# Mutating a nanobody against a glyoxalase-family protein

The binder covers a patch made of a short helix, the loop that follows it, and neighbouring beta strands. The target is a glyoxalase/bleomycin resistance/extradiol dioxygenase family protein from Calditrichota, possibly just one domain of it.

Target sequence: MMVLIDEVLETCLYVNDIDVAEEFYSRLLNAAAYSRQGERHVFFRVGKTMLLLFNPDETGKPGSVPAHGARGPGHVAFTVSHARIDFWHARLRELDIEIEQEHDWPSGGKSIYFRDPFNNSLELATKDTWP

Starting nanobody: EVQLLESGGGLVQPGGSLRLSCAASGRTSDIHRMAWFRQAPGKERELVSEIIRSGFTRYADSVKGRFTISRDNSKNTLYLQMNSLKPEDTAVYYCNAAASDGWRPTEYWGQGTLVTVSS

Structure prediction before any mutation:
């Protein structure tokens, strides 16, 4: 009998300004932040998964949980339906977010790439990107 | 602990205006978001507008362009300016604050103030 990991519970990106991160991701996700701790972090619920925005200048300090932090651009993809691809083109323009690249995958999946204010690589992708 | 006290509700004619206030007291430094919700009879409570620490605001589609949320940090007071009121805006309006000094939020609610839009 094997005991396996069920799924990825959370993912994170590193940012250097929690106010800017909260504003950007609230607009992008059309949702209020789940929680925030000062200049250390702001968290968002995205479906069943948590997106955690951390300031590595704060998370690298000793604290109640092990320290962590990374520098440079990270990457996260969010799932969207095929039916909403055109909506997201218009929505990103409305949010004054430049689309960096669009990609059609051999699986039939589609992706739209752009950046957050911290140069993290964000992606809207259809589920069939990963068959 | 945070206490929220709403005021400013009342009866107003269609097309009229009303300004709601919410005085926050207690440990207000941990508040990262304040909001107005409303609940009409027989309906679920819904978000009307919110404002976050940076000053960014968000509005429900049904009130966008007519309502303005703002806050006065010196008085720890949240406001909702409601213009061009319609009968469908009739509801009890609730002040809400999200405070967090850690990983999970604590939400605080006021008792509500009734707004009636009727001729």
């Amino acid at each position: 009998m094997m005991v396996l990991i069920d799924e990825v519970l959370e993912t994170c990106l590193y940012v250097n300004d929690i106010d800017v991160a909260e504003e950007f991701y609230s607009r992008l996700l059309n949702a209020a932040a789940y929680s925030r701790q000062g200049e250390r972090h702001v968290f968002f619920r995205v479906g069943k998964t948590m997106l955690l925005l951390f300031n590595p200048d704060e998370t690298g300090k000793p604290g109640s949980v092990p320290a962590h932090g990374a520098r440079g651009p990270g990457h996260v993809a969010f799932t969207v339906s095929h039916a909403r691809i055109d909506f997201w083109h218009a929505r990103l323009r409305e949010l004054d977010i430049e689309i960096e690249q669009e990609h059609d995958w051999p699986s039939g999946g589609k992706s739209i790439y752009f950046r957050d204010p911290f140069n993290n690589s964000l992606e809207l992708a259809t589920k069939d990107t990963w068959p | 602990e945070v206490q929220l006290l709403e005021s400013g509700g009342g009866l107003v004619q269609p097309g009229g205006s009303l300004r709601l206030s919410c005085a926050a007291s207690g440990r207000t430094s941990d508040i990262h978001r304040m909001a107005w919700f409303r609940q009409a009879p027989g309906k679920e409570r819904e978000l009307v507008s919110e404002i976050i620490r940076s000053g960014f605001t968000r509005y429900a589609d049904s009130v966008k362009g007519r309502f303005t949320i703002s806050r006065d940090n010196s008085k720890n007071t949240l406001y909702l300016q409601m213009n061009s009121l319609k009968p469908e805006d009739t509801a009890v309006y609730y002040c809400n604050a999200a405070a967090s000094d850690g990983w999970r939020p604590t939400e605080y609610w006021g008792q509500g103030t009734l707004v009636t839009v009727s001729s």

All structures and binding outcomes here are computer predictions, not measurements. Numbering runs sequentially along each chain, without an antibody scheme. Each variant is compared with the parent sequence, meaning the best design so far.

## Phenylalanine 56 to glutamate, tryptophan 103 to isoleucine

In CDR2, Phe56 rests against the target's Glu23 and Arg27. In CDR3, Trp103 contacts the target's Arg40, His41, Phe43 and Val65, and its backbone hydrogen bonds to Ser35.

The calculation disfavors this variant and finds no reliable pose. Losing the broad indole surface is a plausible cause, but the two mutations cannot be separated.

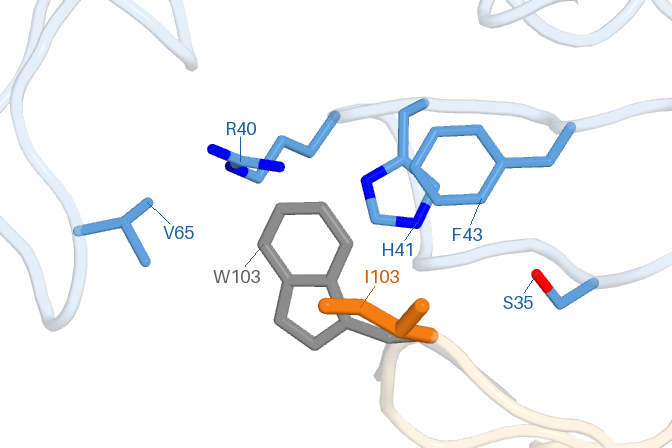
Tryptophan 103 to isoleucine, with the old side chain gray, the new one orange, and target Ser35, Arg40, His41, Phe43 and Val65 blue. The close-ups each come from a single predicted structure, whose polar contacts are dashed; the text follows the consensus of the predictions, so the two can differ.

## Histidine 32 to phenylalanine, glycine 102 to tyrosine

His32, in CDR1, lies against the target's Arg36, while the backbone of Gly102 hydrogen bonds to the target's His41.

By the model, this pair is less likely to bind, and its placement is uncertain. Either new ring might crowd the interface.

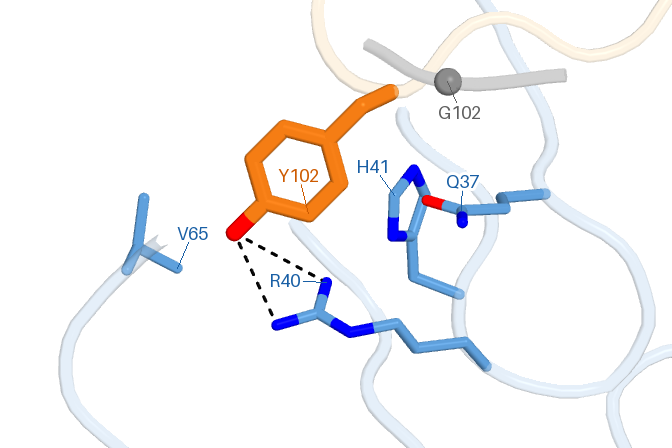
Glycine 102 to tyrosine, with target Gln37, Arg40, His41 and Val65.

## Aspartate 101 to asparagine, proline 105 to tyrosine

Both are CDR3 positions. Asp101 only grazes the target's Arg36 and Gln37, and Pro105 sits against its Tyr34.

The result is a large predicted loss, with no dependable pose. Removing a charge near Arg36 or loosening the loop could each contribute.

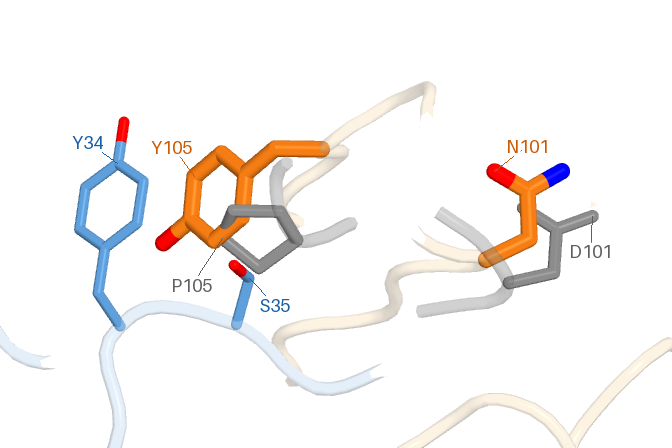
Proline 105 to tyrosine and aspartate 101 to asparagine, with target Tyr34 and Ser35.

## Histidine 32 to leucine

This mutation replaces the polar ring beside the target's Arg36 with an aliphatic side chain. It is strongly favored by the calculation and becomes the parent sequence.

Leu32 nestles against the target's Ala33 and Ser35, and the binder shifts. Its Ile52 moves from the target's Glu22 to Ala32, Arg53 gains a salt bridge to Glu22, and Gly102 forms a backbone-to-backbone hydrogen bond with Arg36. Leucine probably fits these small residues well enough to let the other loops seat better.

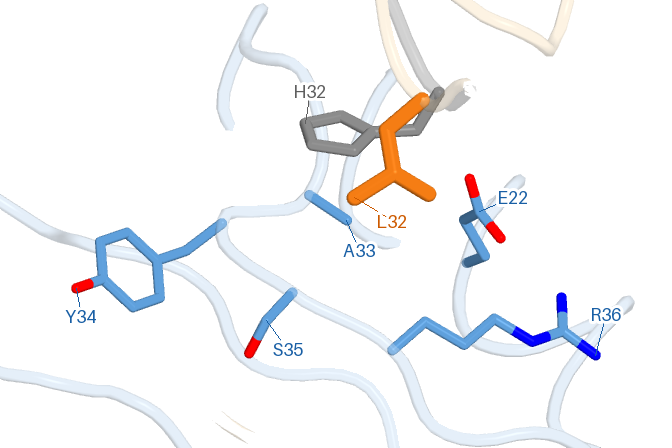
Histidine 32 to leucine, with the old binder laid onto the new pose beside target Glu22 and Ala33 through Arg36.

## Glycine 102 to histidine

Gly102 now makes backbone hydrogen bonds to both Arg36 and His41 of the target. Giving it an imidazole side chain brings a large predicted loss.

His102 touches the target's Gln37 and keeps the His41 bond, but loses the one to Arg36. Glycine likely permits a close backbone approach that a bulky residue obstructs.

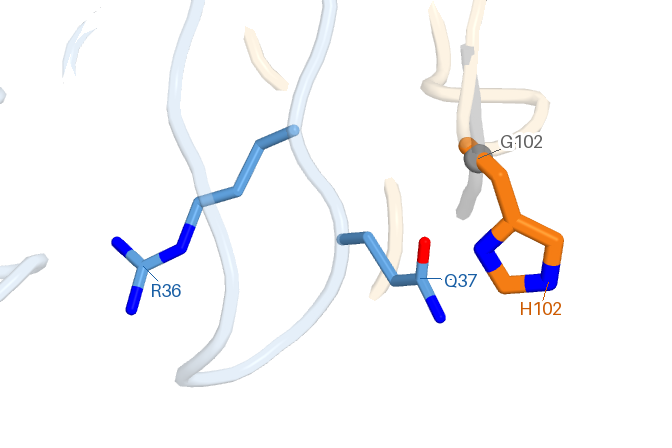
Glycine 102 to histidine, with target Arg36 and Gln37.

## Leucine 32 to valine

Leu32, which contacts the target's Ala33 and Ser35, is shortened by one carbon. The model finds this variant much less likely to bind and cannot place it reliably. Hydrophobicity alone seems insufficient, since valine branches close to the backbone and lacks leucine's reach.

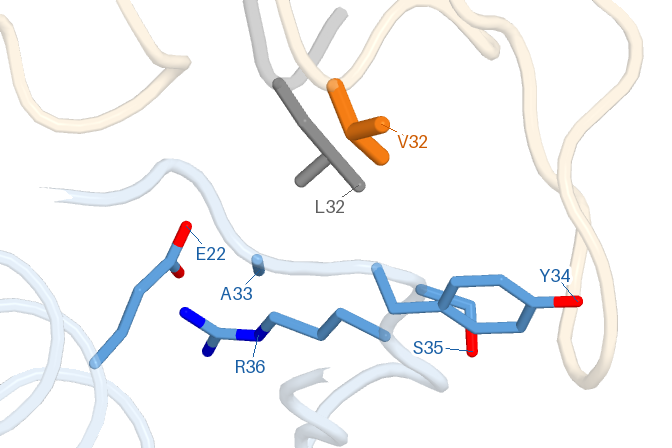
Leucine 32 to valine, with target Glu22 and Ala33 through Arg36.

## Arginine 104 to phenylalanine

Arg104, in CDR3, merely brushes the target's Tyr34 and Ser35. Phenylalanine here is a predicted gain and is carried forward.

The new ring packs against Tyr34. An aromatic partner probably covers the tyrosine better than a flexible, charged chain does.

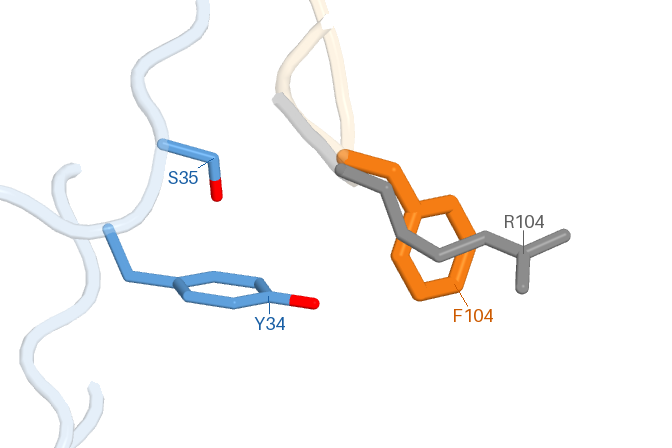
Arginine 104 to phenylalanine, with target Tyr34 and Ser35.

## Proline 105 to arginine

Pro105 also leans on the target's Tyr34. Arginine in its place is disfavored by the calculation.

Arg105 keeps that contact and even adds hydrogen bonds to the backbone of the target's Ala33 and Tyr34, so contacts do not explain the result. Proline's restraint on the loop may matter more.

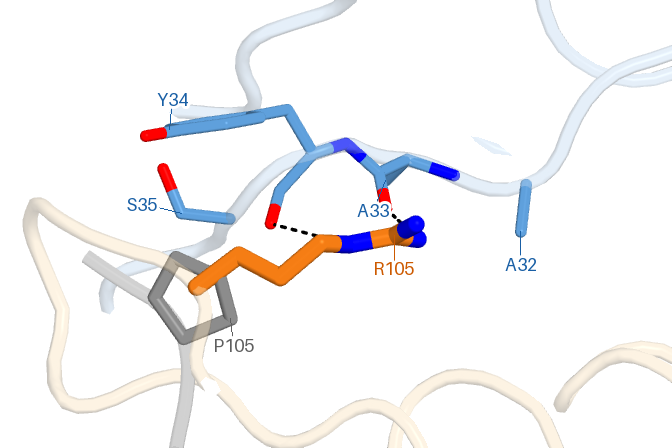
Proline 105 to arginine, with target Ala32 through Ser35.

## Serine 100 to threonine, aspartate 101 to leucine

Ser100, in CDR3, contacts the target's Ser35 and hydrogen bonds to the Arg36 backbone. Asp101 sits at the fringe of Arg36 and Gln37. Together the mutations give a large predicted loss.

Thr100 touches Ser35 and Arg36 without the hydrogen bond, Leu101 hardly reaches the target, and Trp103 loses contact with the target's Arg40. The missing bond or the missing charge could be responsible.

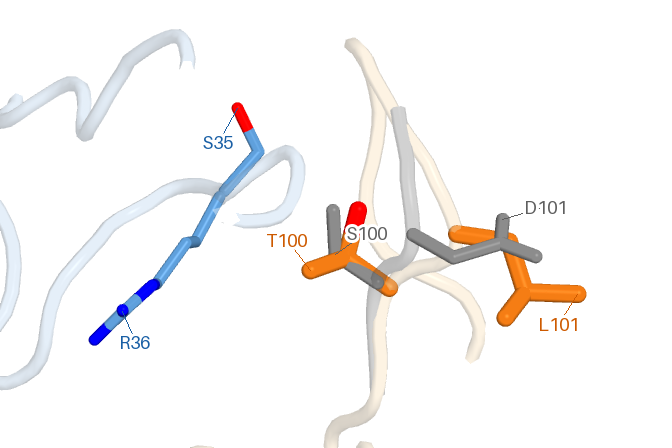
Serine 100 to threonine and aspartate 101 to leucine, with target Ser35 and Arg36.

## Leucine 32 to threonine

A short, polar residue replaces the leucine lying on the target's Ala33 and Ser35. The calculation strongly disfavors it.

Thr32 only skims the target's Glu22 and Arg36. The binder's Arg58 gains contacts with Asn30, but Arg53 loses its salt bridge to Glu22. As with valine, a short branched side chain appears unable to hold the arrangement leucine supports.

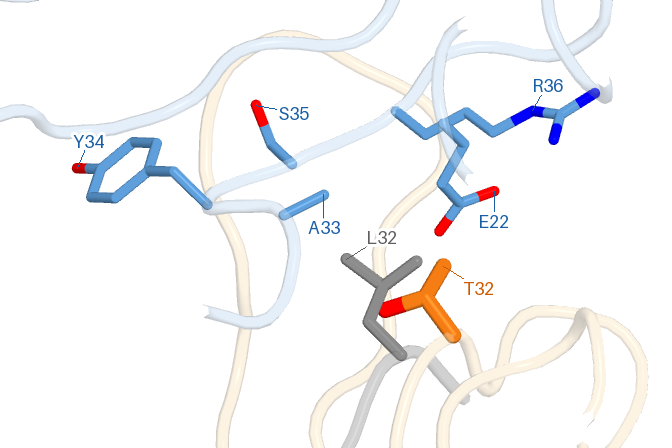
Leucine 32 to threonine, with target Glu22 and Ala33 through Arg36.

## Serine 54 to alanine

Ser54, in CDR2, has only marginal contact with the target's Ser26. Removing its hydroxyl leaves predicted binding about unchanged, and the parent sequence stays.

Ala54 is just as peripheral, suggesting that the hydroxyl contributes little.

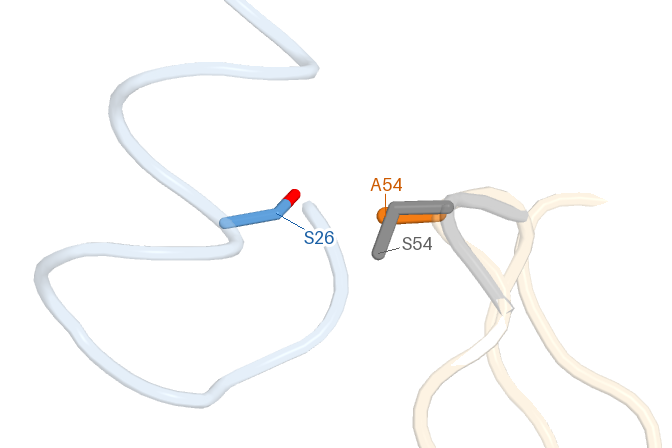
Serine 54 to alanine, with target Ser26.

## Leucine 32 to threonine, phenylalanine 56 to valine

Leu32 lies on the target's Ala33 and Ser35, while Phe56 by now only grazes Asn30. This combination is less likely to bind, by the model.

Thr32 again makes little contact, but Val56 reaches the target's Arg27, and the backbone of Ser54 hydrogen bonds to that arginine. The penalty is milder than for threonine alone, so valine may partly compensate.

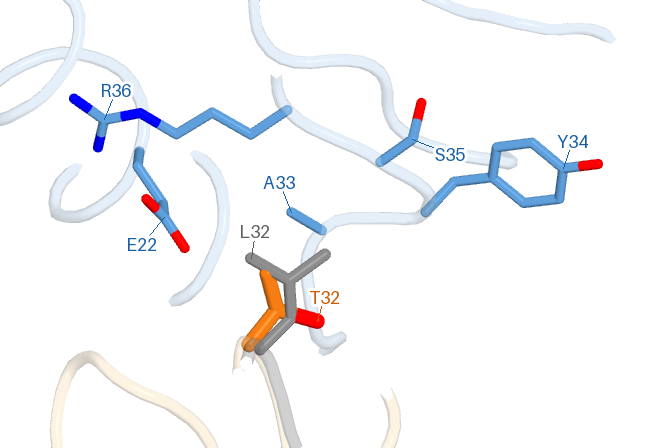
Leucine 32 to threonine, with target Glu22 and Ala33 through Arg36.

## Arginine 53 to histidine

Arg53, in CDR2, forms a salt bridge with the target's Glu22 but also lies near the like charge of Arg36. Histidine produces a predicted loss.

His53 still touches and hydrogen bonds to Glu22. Being mostly neutral, it probably cannot replace the charge pairing.

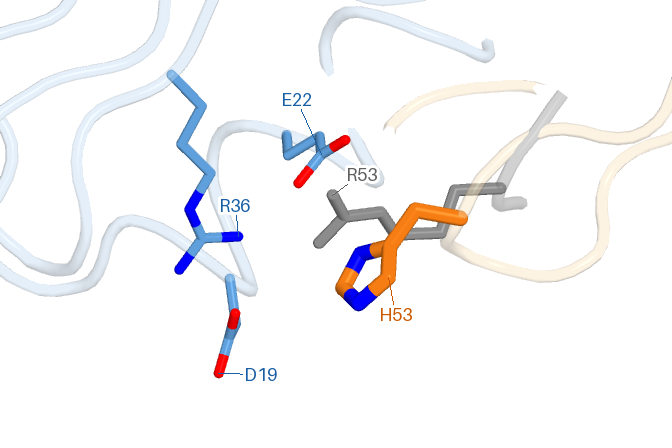
Arginine 53 to histidine, with target Asp19, Glu22 and Arg36.

## Proline 105 to leucine

Leucine offers a different nonpolar side chain where Pro105 meets the target's Tyr34. The variant is much less likely to bind, by the model, and no convincing pose emerges. Alongside the arginine result, this suggests that proline helps by shaping CDR3.

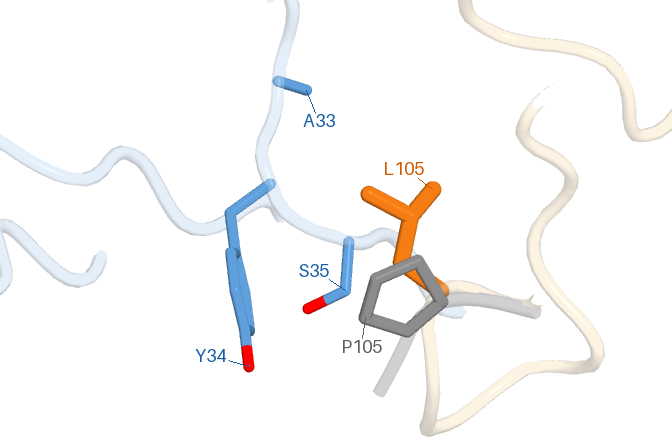
Proline 105 to leucine, with the variant laid onto the earlier pose beside target Ala33, Tyr34 and Ser35.

## Serine 54 to alanine, phenylalanine 56 to methionine

Ser54 and Phe56 make only glancing contact with the target's Ser26 and Asn30, respectively. The pair is favored by the calculation, and both mutations enter the parent sequence.

Met56 lies across the target's Ser26, Arg27 and Asn30, and Arg58 gains a hydrogen bond to the Asn30 backbone. Since Ala54 alone made little difference, methionine likely supplies the gain, its flexible chain following the end of the helix better than a rigid ring.

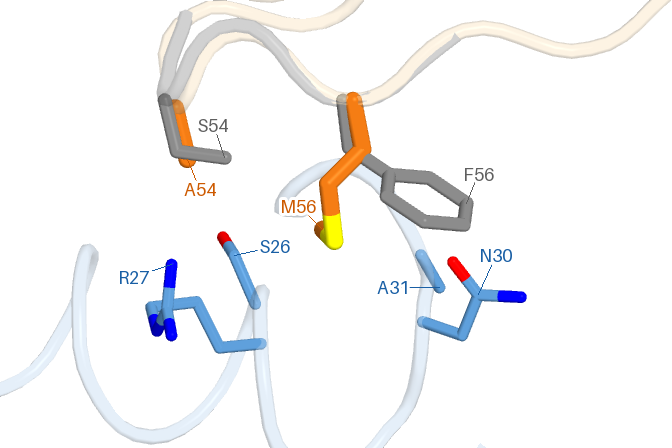
Phenylalanine 56 to methionine and serine 54 to alanine, with target Ser26, Arg27, Asn30 and Ala31.

## Phenylalanine 104 to isoleucine

Phe104 rests on the target's Tyr34. Exchanging its ring for a branched aliphatic chain gives a predicted loss.

Ile104 still contacts Tyr34, so the difference may lie in fit, with a flat ring offering the better surface.

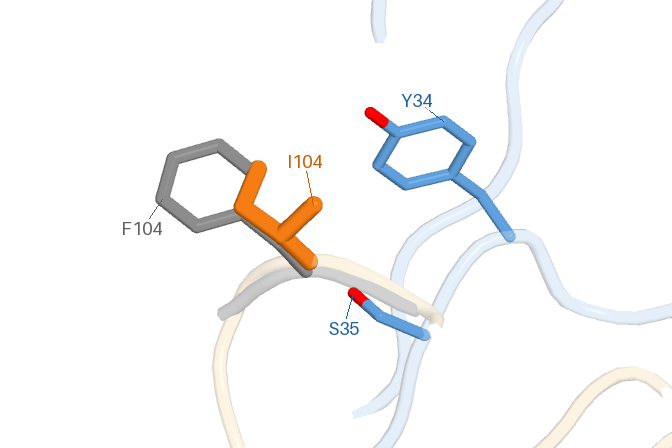
Phenylalanine 104 to isoleucine, with target Tyr34 and Ser35.

## Arginine 53 to glutamine

Arg53 still pairs with the target's Glu22, close to Arg36. The calculation disfavors neutral glutamine here.

Gln53 scarcely reaches Glu22, although the binder's Arg33 picks up contact with the target's Ala32. As with histidine, the salt bridge appears worth more than relief from repulsion by Arg36.

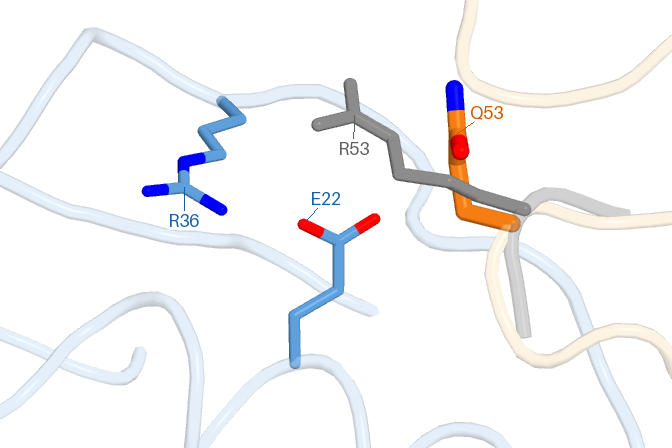
Arginine 53 to glutamine, with target Glu22 and Arg36.

## The resulting design and what this target wants

The best design carries histidine 32 to leucine, serine 54 to alanine, phenylalanine 56 to methionine and arginine 104 to phenylalanine. The calculation strongly favors it over the start, and its predicted interface is confident.

Final sequence: EVQLLESGGGLVQPGGSLRLSCAASGRTSDILRMAWFRQAPGKERELVSEIIRAGMTRYADSVKGRFTISRDNSKNTLYLQMNSLKPEDTAVYYCNAAASDGWFPTEYWGQGTLVTVSS

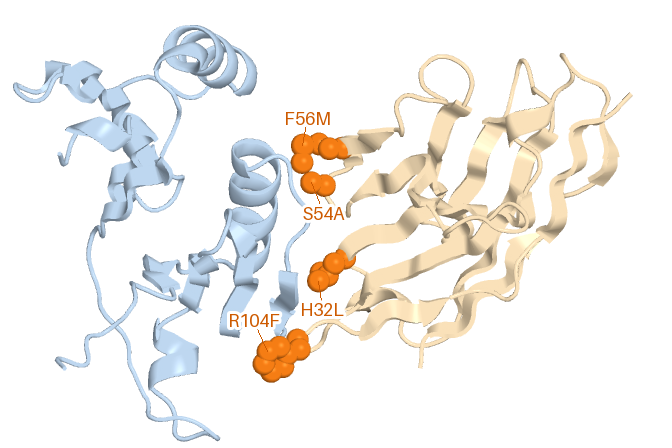
The final complex, with the target pale blue, the binder pale orange, and side chains that differ from the start as orange spheres.

The predictions favor a binder that fits closely along the target's Ala33 to Arg36. That calls for leucine's reach at binder position 32, a tiny glycine at 102, and an aromatic ring at 104 beside a rigid proline at 105, both against Tyr34. Ser100 hydrogen bonds to the Arg36 backbone and Trp103 covers the patch around His41 and Phe43. Both look worth keeping, though neither is tested alone.

On the helix side, the model prefers a positive arginine at 53 for the target's Glu22 and a flexible methionine at 56 for Ser26, Arg27 and Asn30. The binder's Ile52 and Arg58 add contacts to the adjoining loop, and position 54 accepts serine or alanine.

The calculations argue against short branched residues at 32, bulk at 102, neutralizing 53, and giving up the ring at 104 or the proline at 105, even when the replacement adds hydrogen bonds.